The target is carboxymuconolactone decarboxylase from Pseudomonadota, possibly a single domain of it: MQRFTLQTAESAPEKSRPALKALEEKFGFLPNVMATMANNPVLLNGFVSSFGSFHGGSFDEIEKQVLLLTNAVTIKCPWTVAAHSTFAIEDGIAESEVKAIRDGRLPTDPKYAALSALTRALIENKGNVSDADIDAFTSAGYSEAQILEVVTGVGVSTMAATTTNMAGTPIEERFQPQAWSPAAVIAA

The starting design is a 63-residue minibinder: QKYDKDEGQFFLWFFLRMFKHAKKKDRKDIYKKFLEFLKKTTDKDIKKKARKQAKKFKKAIKQ

Folding the sequences together gives this model.
Amino acid sequence: MQRFTLQTAESAPEKSRPALKALEEKFGFLPNVMATMANNPVLLNGFVSSFGSFHGGSFDEIEKQVLLLTNAVTIKCPWTVAAHSTFAIEDGIAESEVKAIRDGRLPTDPKYAALSALTRALIENKGNVSDADIDAFTSAGYSEAQILEVVTGVGVSTMAATTTNMAGTPIEERFQPQAWSPAAVIAA
Amino acid sequence: QKYDKDEGQFFLWFFLRMFKHAKKKDRKDIYKKFLEFLKKTTDKDIKKKARKQAKKFKKAIKQ
């Protein structure tokens, strides 16, 4: 059910090729989401730029994975859940905390719970969050500026999740140990 | 080839994932490619972060 070919540096449209060449030649690894995005260089290059901006921001690596995994689960995207579960474990997030988020629950650390809750609220309510949602986030120790940084992460993650869900992007071997489906959330 | 700040941050993050995921025998090769990235990075903030990360990779390889 793959509508878009997984592109390579050789097969991609001309304007996608620089990013793909860098990934293939320097890393030997091209994530399938980017191989899918490369069918349109506007999407690929916009994603790379936005990804870099978000990952260069104020959140630490654990906070980024809490946000991105929450986004993936909330959107019900198997590819991004598998990828961000893998990255979260690599970053040292306890497997029980990763499982909590995958099951649609909040992590136990109060600050990470607040970040996860705001992320979910933003997605579920299409940005129409309450003052109470906002106040819970800032009361946990986050700044008002970081509210907009969460919006940035939601945008980046949603770009990836929308792409992989719509395109039927296959989950590569690296992420298979963390495979997930929306049915797991419903059963919880 | 030079990388702007956002591209630099993207590749910095990506090298971290490659290194963490790699088998121990492959980490030296990833480290060498990371040093090439460090040389090509012109943004001073990214270059500082990359130098810190290079020290961490080198220490992790020596264990």

The site on the target is mostly helical. It includes hydrophobic residues such as L23, F27, F51 and F87, polar ones such as S49 and H55, and charged ones such as K26, E61, E90 and D91.

All structures and binding changes here are computed, with none measured in the lab. Each trial makes one or more swaps in the working design, the best so far, and is compared with it.

## Trial 1

Does F15->Y/R17->E affect how the binder binds the target?

Result: It seems to: predicted binding weakens. These swaps in the binder's first helix add a hydroxyl and reverse a charge. Neither the start nor the variant can be placed reliably on the target, so contacts offer no explanation.

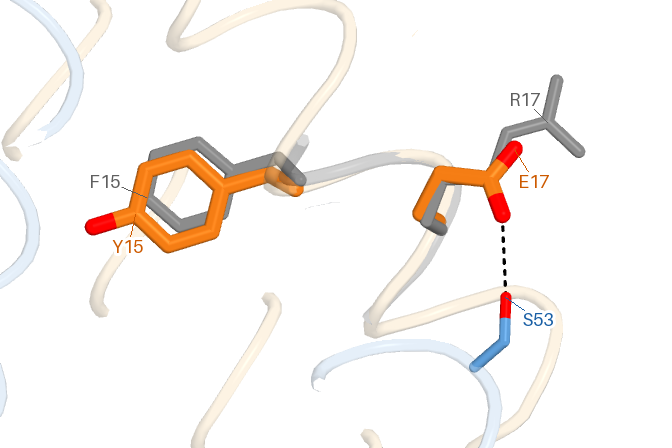
F15->Y/R17->E with target S53, the old binder laid onto the new pose; old side chains are gray, new ones orange and target residues blue. The close-ups each come from a single predicted structure, whose polar contacts are dashed; some don't hold up in repeat predictions, and the text doesn't count them.

## Trial 2

Does F10->I reduce binding to the target?

Result: Yes, it is predicted to. A branched aliphatic side chain replaces an aromatic ring in the first helix. The binder's placement remains uncertain, leaving the cause open.

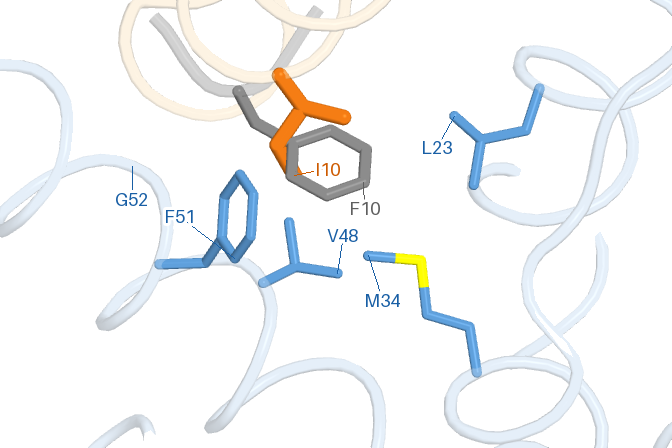
F10->I with target L23, M34, V48, F51 and G52.

## Trial 3

What is D6->E/F11->H likely to do to binding?

Result: Likely diminish it, by the prediction. The first helix gets a longer acid and a smaller, more polar ring. There is still no dependable pose to interpret, and the start remains the working design.

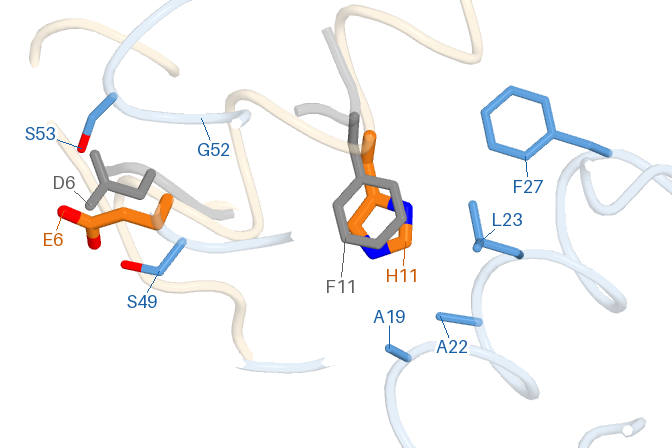
D6->E/F11->H with target A22, L23, F27, S49 and S53.

## Trial 4

Does K40->Q push affinity up or down?

Result: Up, as computed. The binder now has a defined pose, with Q40 in its second helix hydrogen bonding to target K26. A neutral amide plausibly suits that lysine better than another positive charge does. The swap is carried forward.

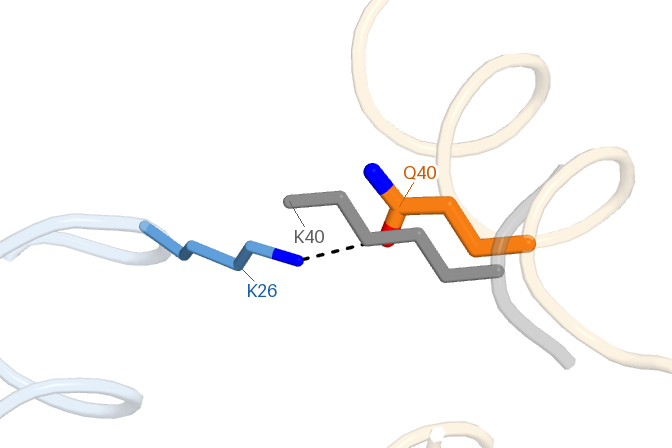
K40->Q with target K26.

## Trial 5

Does Q9->E/K62->N make a difference to binding?

Result: It doesn't appear to: predicted binding is about the same. In the first helix, E9 lies against target G52 and G56 as Q9 does. Position 62, in the third helix, has no lasting target contact either way. Binder H21 loses its hydrogen bond to target R174, and the swaps are not kept.

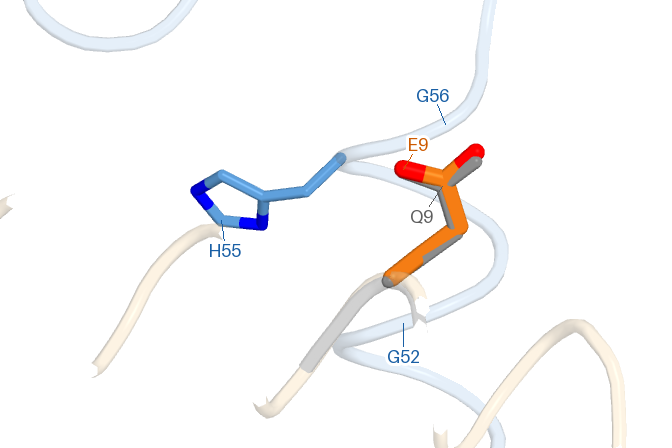
Q9->E with target G52, H55 and G56.

## Trial 6

Does F11->R reduce binding?

Result: Yes, predicted binding falls sharply. Binder F11, in the first helix, rests on target A22, L23 and F27, whereas the arginine variant has no reliable pose. This hydrophobic patch probably accommodates a charge poorly.

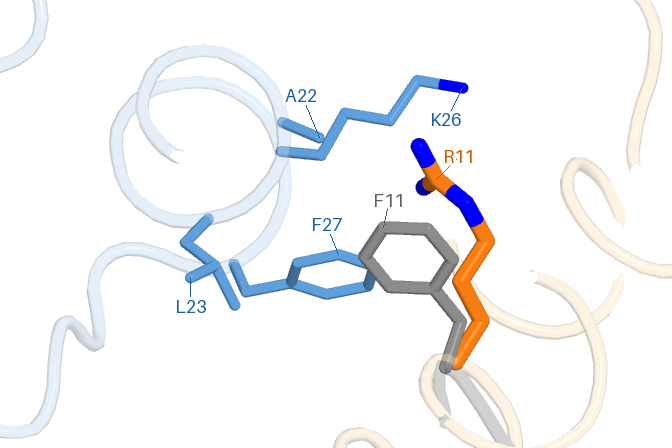
F11->R laid onto the earlier design's pose, with target A22, L23, K26 and F27.

## Trial 7

What is F11->Y likely to do to binding?

Result: Likely nothing, as computed. Binder Y11 keeps contact with target A22 and F27, though not L23. Set beside arginine, this suggests that an uncharged aromatic ring suits the patch. The working design retains F11.

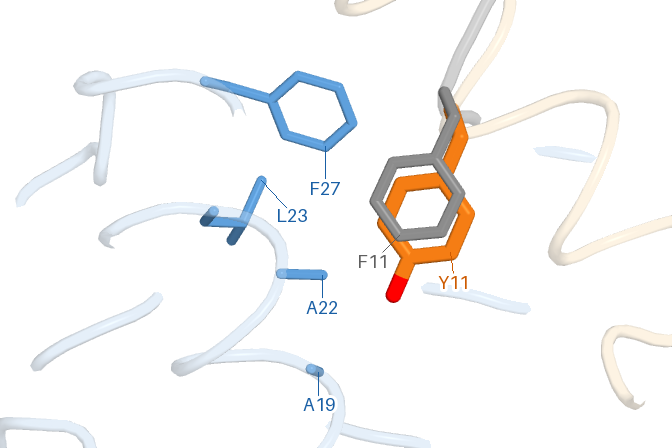
F11->Y with target A19, A22, L23 and F27.

## Trial 8

Would you expect D6->N/H21->N to move affinity up or down?

Result: Up, by a large predicted margin. Near one end of the first helix, N6 keeps the aspartate's hydrogen bond to target S49 and contact with S53, and adds G52. Near the other, N21 keeps the histidine's hydrogen bond to target E90 and settles against it, leaving target R174.

Elsewhere, binder F11 reaches target K26, binder W13 hydrogen bonds to target E61, and binder K33 to the backbone of target E25. Binder R17 loses its salt bridge to target E61 and its hydrogen bond to the backbone of target F87. Neither swap can be credited alone, and both are carried forward.

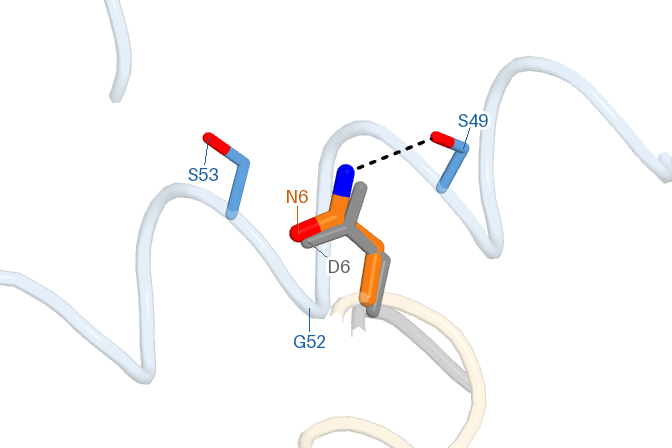
D6->N with target S49, G52 and S53.

## Trial 9

Does F14->M affect binding?

Result: It seems to: modelled binding weakens. Midway along the first helix, F14 touches target F27, P31 and M34, while methionine misses M34. The hydrogen bonds from binder W13 to target E61 and binder K33 to target E25 also go. A rigid ring may brace the interface better than a flexible chain.

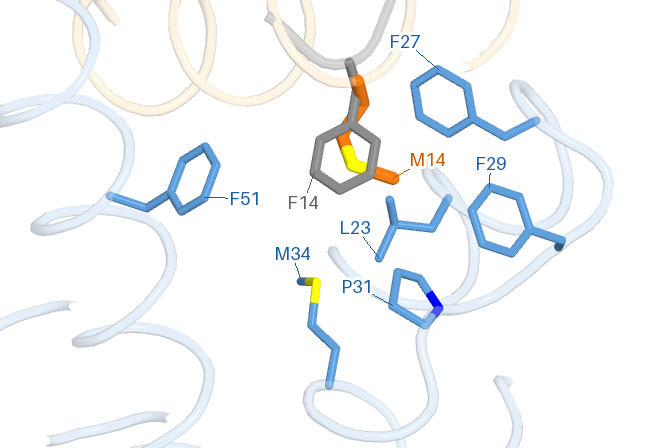
F14->M with target L23, F27, F29, P31, M34 and F51.

## Trial 10

Does E7->L/R17->W reduce binding?

Result: Yes, greatly, in the prediction. In the first helix, E7 only grazes target V48, but R17 lies against target F87 and forms salt bridges with E90 and D91. The variant cannot be placed with confidence. Losing those bridges is a plausible cause, though this trial does not separate the swaps.

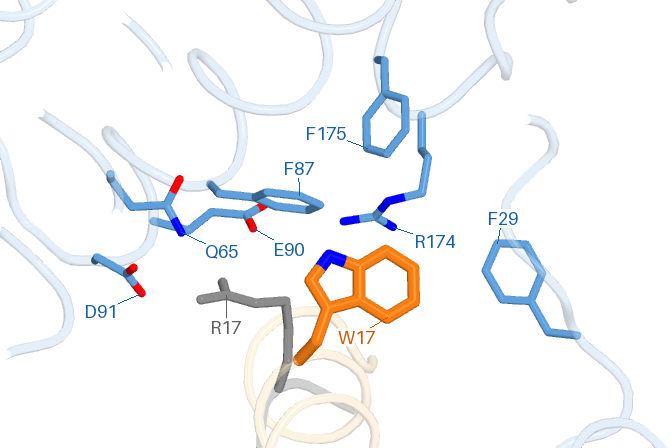
R17->W with target F29, Q65, F87, E90, D91 and R174.

## Trial 11

What is M18->H likely to do to binding?

Result: Likely enhance it, by the prediction. In the first helix, H18 meets target F27 and F29 just as methionine does, and binder F14 gains contact with target F51. The flat imidazole may fit these aromatic neighbours better, although unchanged partners leave that uncertain. The swap joins the working design.

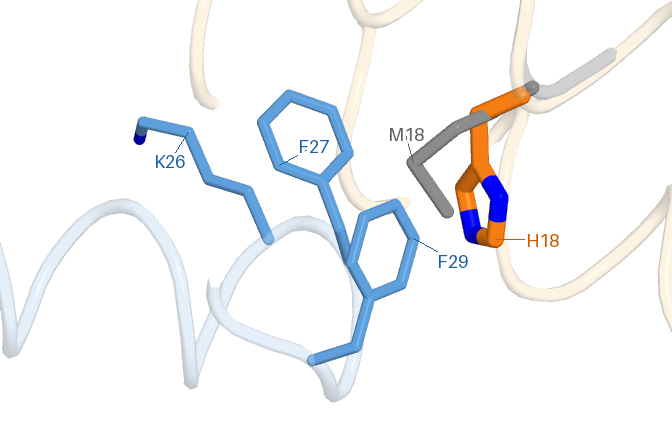
M18->H with target K26, F27 and F29.

## Trial 12

Does W13->V push affinity up or down?

Result: Down, and steeply, as modelled. In the first helix, W13 spans target F51, H55 and F87 and hydrogen bonds to H55 and E61. Valine keeps only the packing against target F51 and H55. Other contacts shift too, with binder N21 trading its hydrogen bond to target E90 for one to R174. Tryptophan probably matters for both its broad surface and its ring NH.

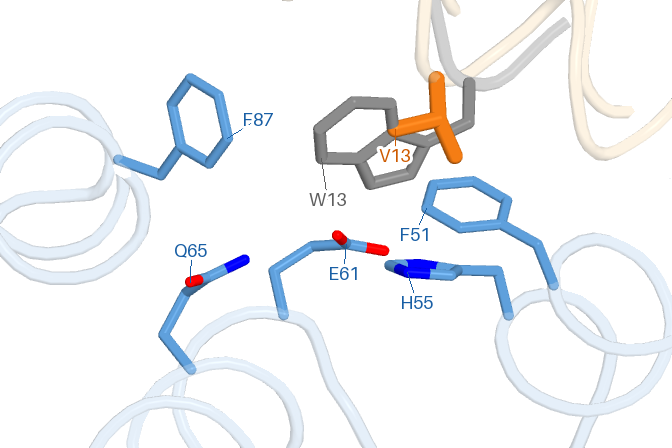
W13->V with target F51, H55, E61, Q65 and F87.

## Trial 13

Does Q1->L/K33->R change how the binder binds?

Result: It seems to: predicted binding weakens greatly. Q1, at the binder's tip, brushes target P18, while L1 has no persistent contact. In the second helix, R33 keeps the lysine's hydrogen bond to the target E25 backbone and its packing against K26. These small differences do not explain the drop.

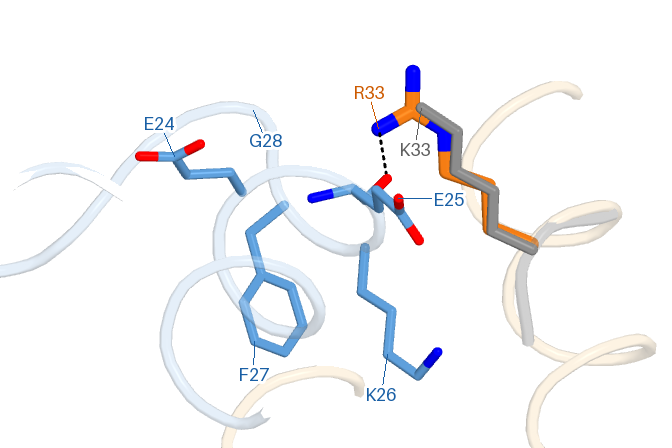
K33->R with target E24, E25, K26, F27 and G28.

## Trial 14

Does F15->Y on its own reduce binding?

Result: Yes, by a large computed margin. Either ring at this first-helix position lies against target K26 and F27, and binder F14 even gains target L23 and M34. The contacts do not account for the loss, though the added hydroxyl may be costly to bury.

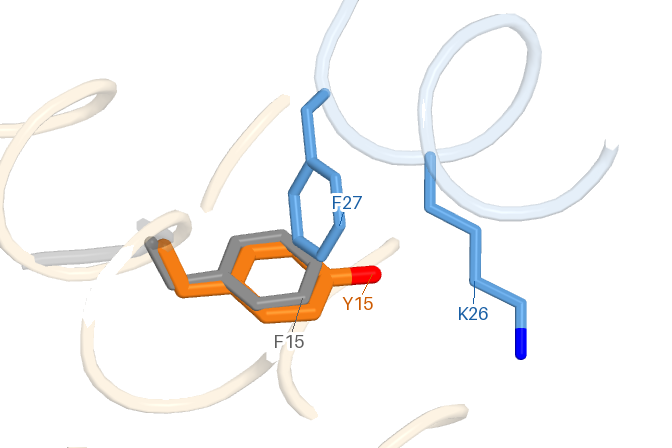
F15->Y with target K26 and F27.

## Trial 15

What is R17->L likely to do to binding?

Result: Likely diminish it severely, by the prediction. Leucine cannot replace the salt bridges from binder R17 to target E90 and D91, and no trustworthy pose remains. This lone swap suggests that hydrophobic bulk beside target F87 is no substitute for a long, positive side chain.

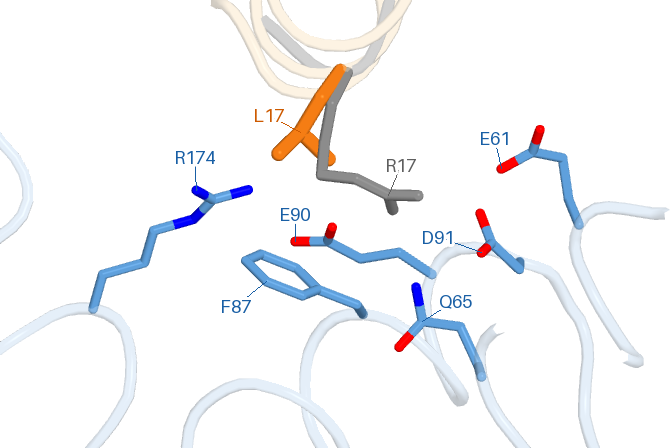
R17->L laid onto the earlier design's pose, with target E61, F87, E90 and D91.

## Trial 16

Would N6->D/Q9->E send affinity up or down?

Result: Far down, as computed. Binder D6 still hydrogen bonds to target S49 but loses G52. Binder Q9 now touches target H55 as well as G52 and G56, and E9 keeps only the glycines. Neighbouring acids may suit this surface less than amides do. Q9->E is tolerated in trial 5, which hints at position 6, but the surrounding design differs.

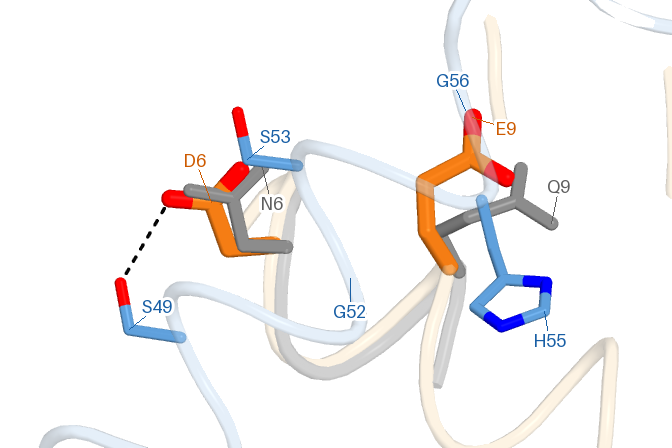
N6->D/Q9->E with target S49, G52, S53, H55 and G56.

## Trial 17

Does K20->G/K33->V affect binding?

Result: It seems to: modelled binding is much weaker. In the first helix, K20 forms a salt bridge with target D91 and a hydrogen bond to the E90 backbone. Glycine loses both and may also loosen the helix. Binder V33 still touches target K26, but its side chain cannot hydrogen bond to the E25 backbone. Either swap could contribute.

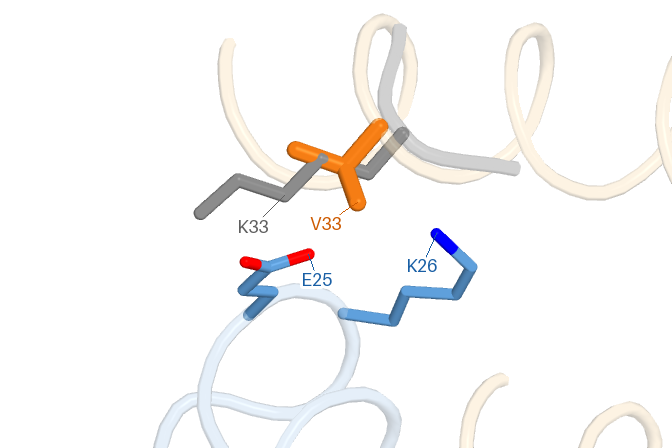
K33->V with target E25 and K26.

## Trial 18

Does Q9->L/Q40->D reduce binding?

Result: Yes, a large reduction is predicted. Binder L9 keeps target G52 and G56 but loses H55, and binder N6 slips off target G52. Binder D40 lacks the glutamine's hydrogen bond to target K26, perhaps being too short despite its complementary charge. The effects cannot be separated, and neither swap is kept.

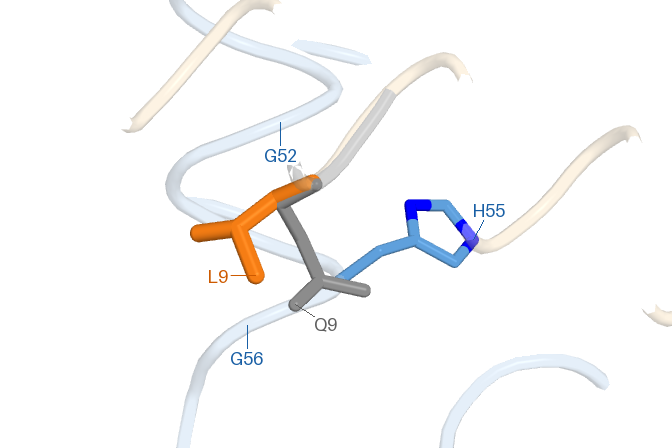
Q9->L with target G52, H55 and G56.

## What the predictions favor

The best design carries D6->N/M18->H/H21->N/K40->Q and is predicted to bind far better than the start: QKYDKNEGQFFLWFFLRHFKNAKKKDRKDIYKKFLEFLKQTTDKDIKKKARKQAKKFKKAIKQ

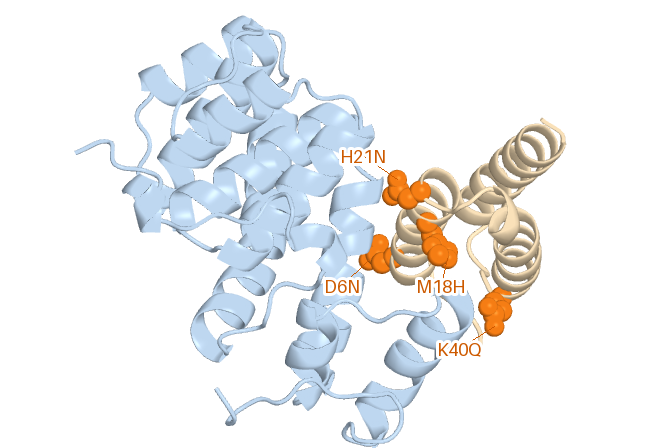
The whole final complex, with the target pale blue, the binder pale orange and side chains that differ from the start as orange spheres.

The binder's first helix carries most of the interface, and the predictions favor an aromatic face there. Binder W13 combines packing with hydrogen bonds to target H55 and E61, while binder F11, F14, F15 and H18 surround target F27. Binder F10 sits against target L23, M34, V48 and F51. Tyrosine is tolerated at binder position 11 but not at 15.

Around that face, the predictions favor positive side chains toward target E90 and D91: clearly binder R17, and probably K20. They also favor neutral amides, with binder Q40 at target K26, binder N6 and Q9 along target S49 to G56, and binder N21 at target E90. Binder K33 holds the backbone of target E25. The evidence for binder positions 6, 9, 20, 21 and 33 comes only from paired swaps.

In the binder, the predictions argue against replacing the rings at 10, 11, 13 or 14 with non-aromatic side chains, removing the positive charge at 17, or placing acids at both 6 and 9.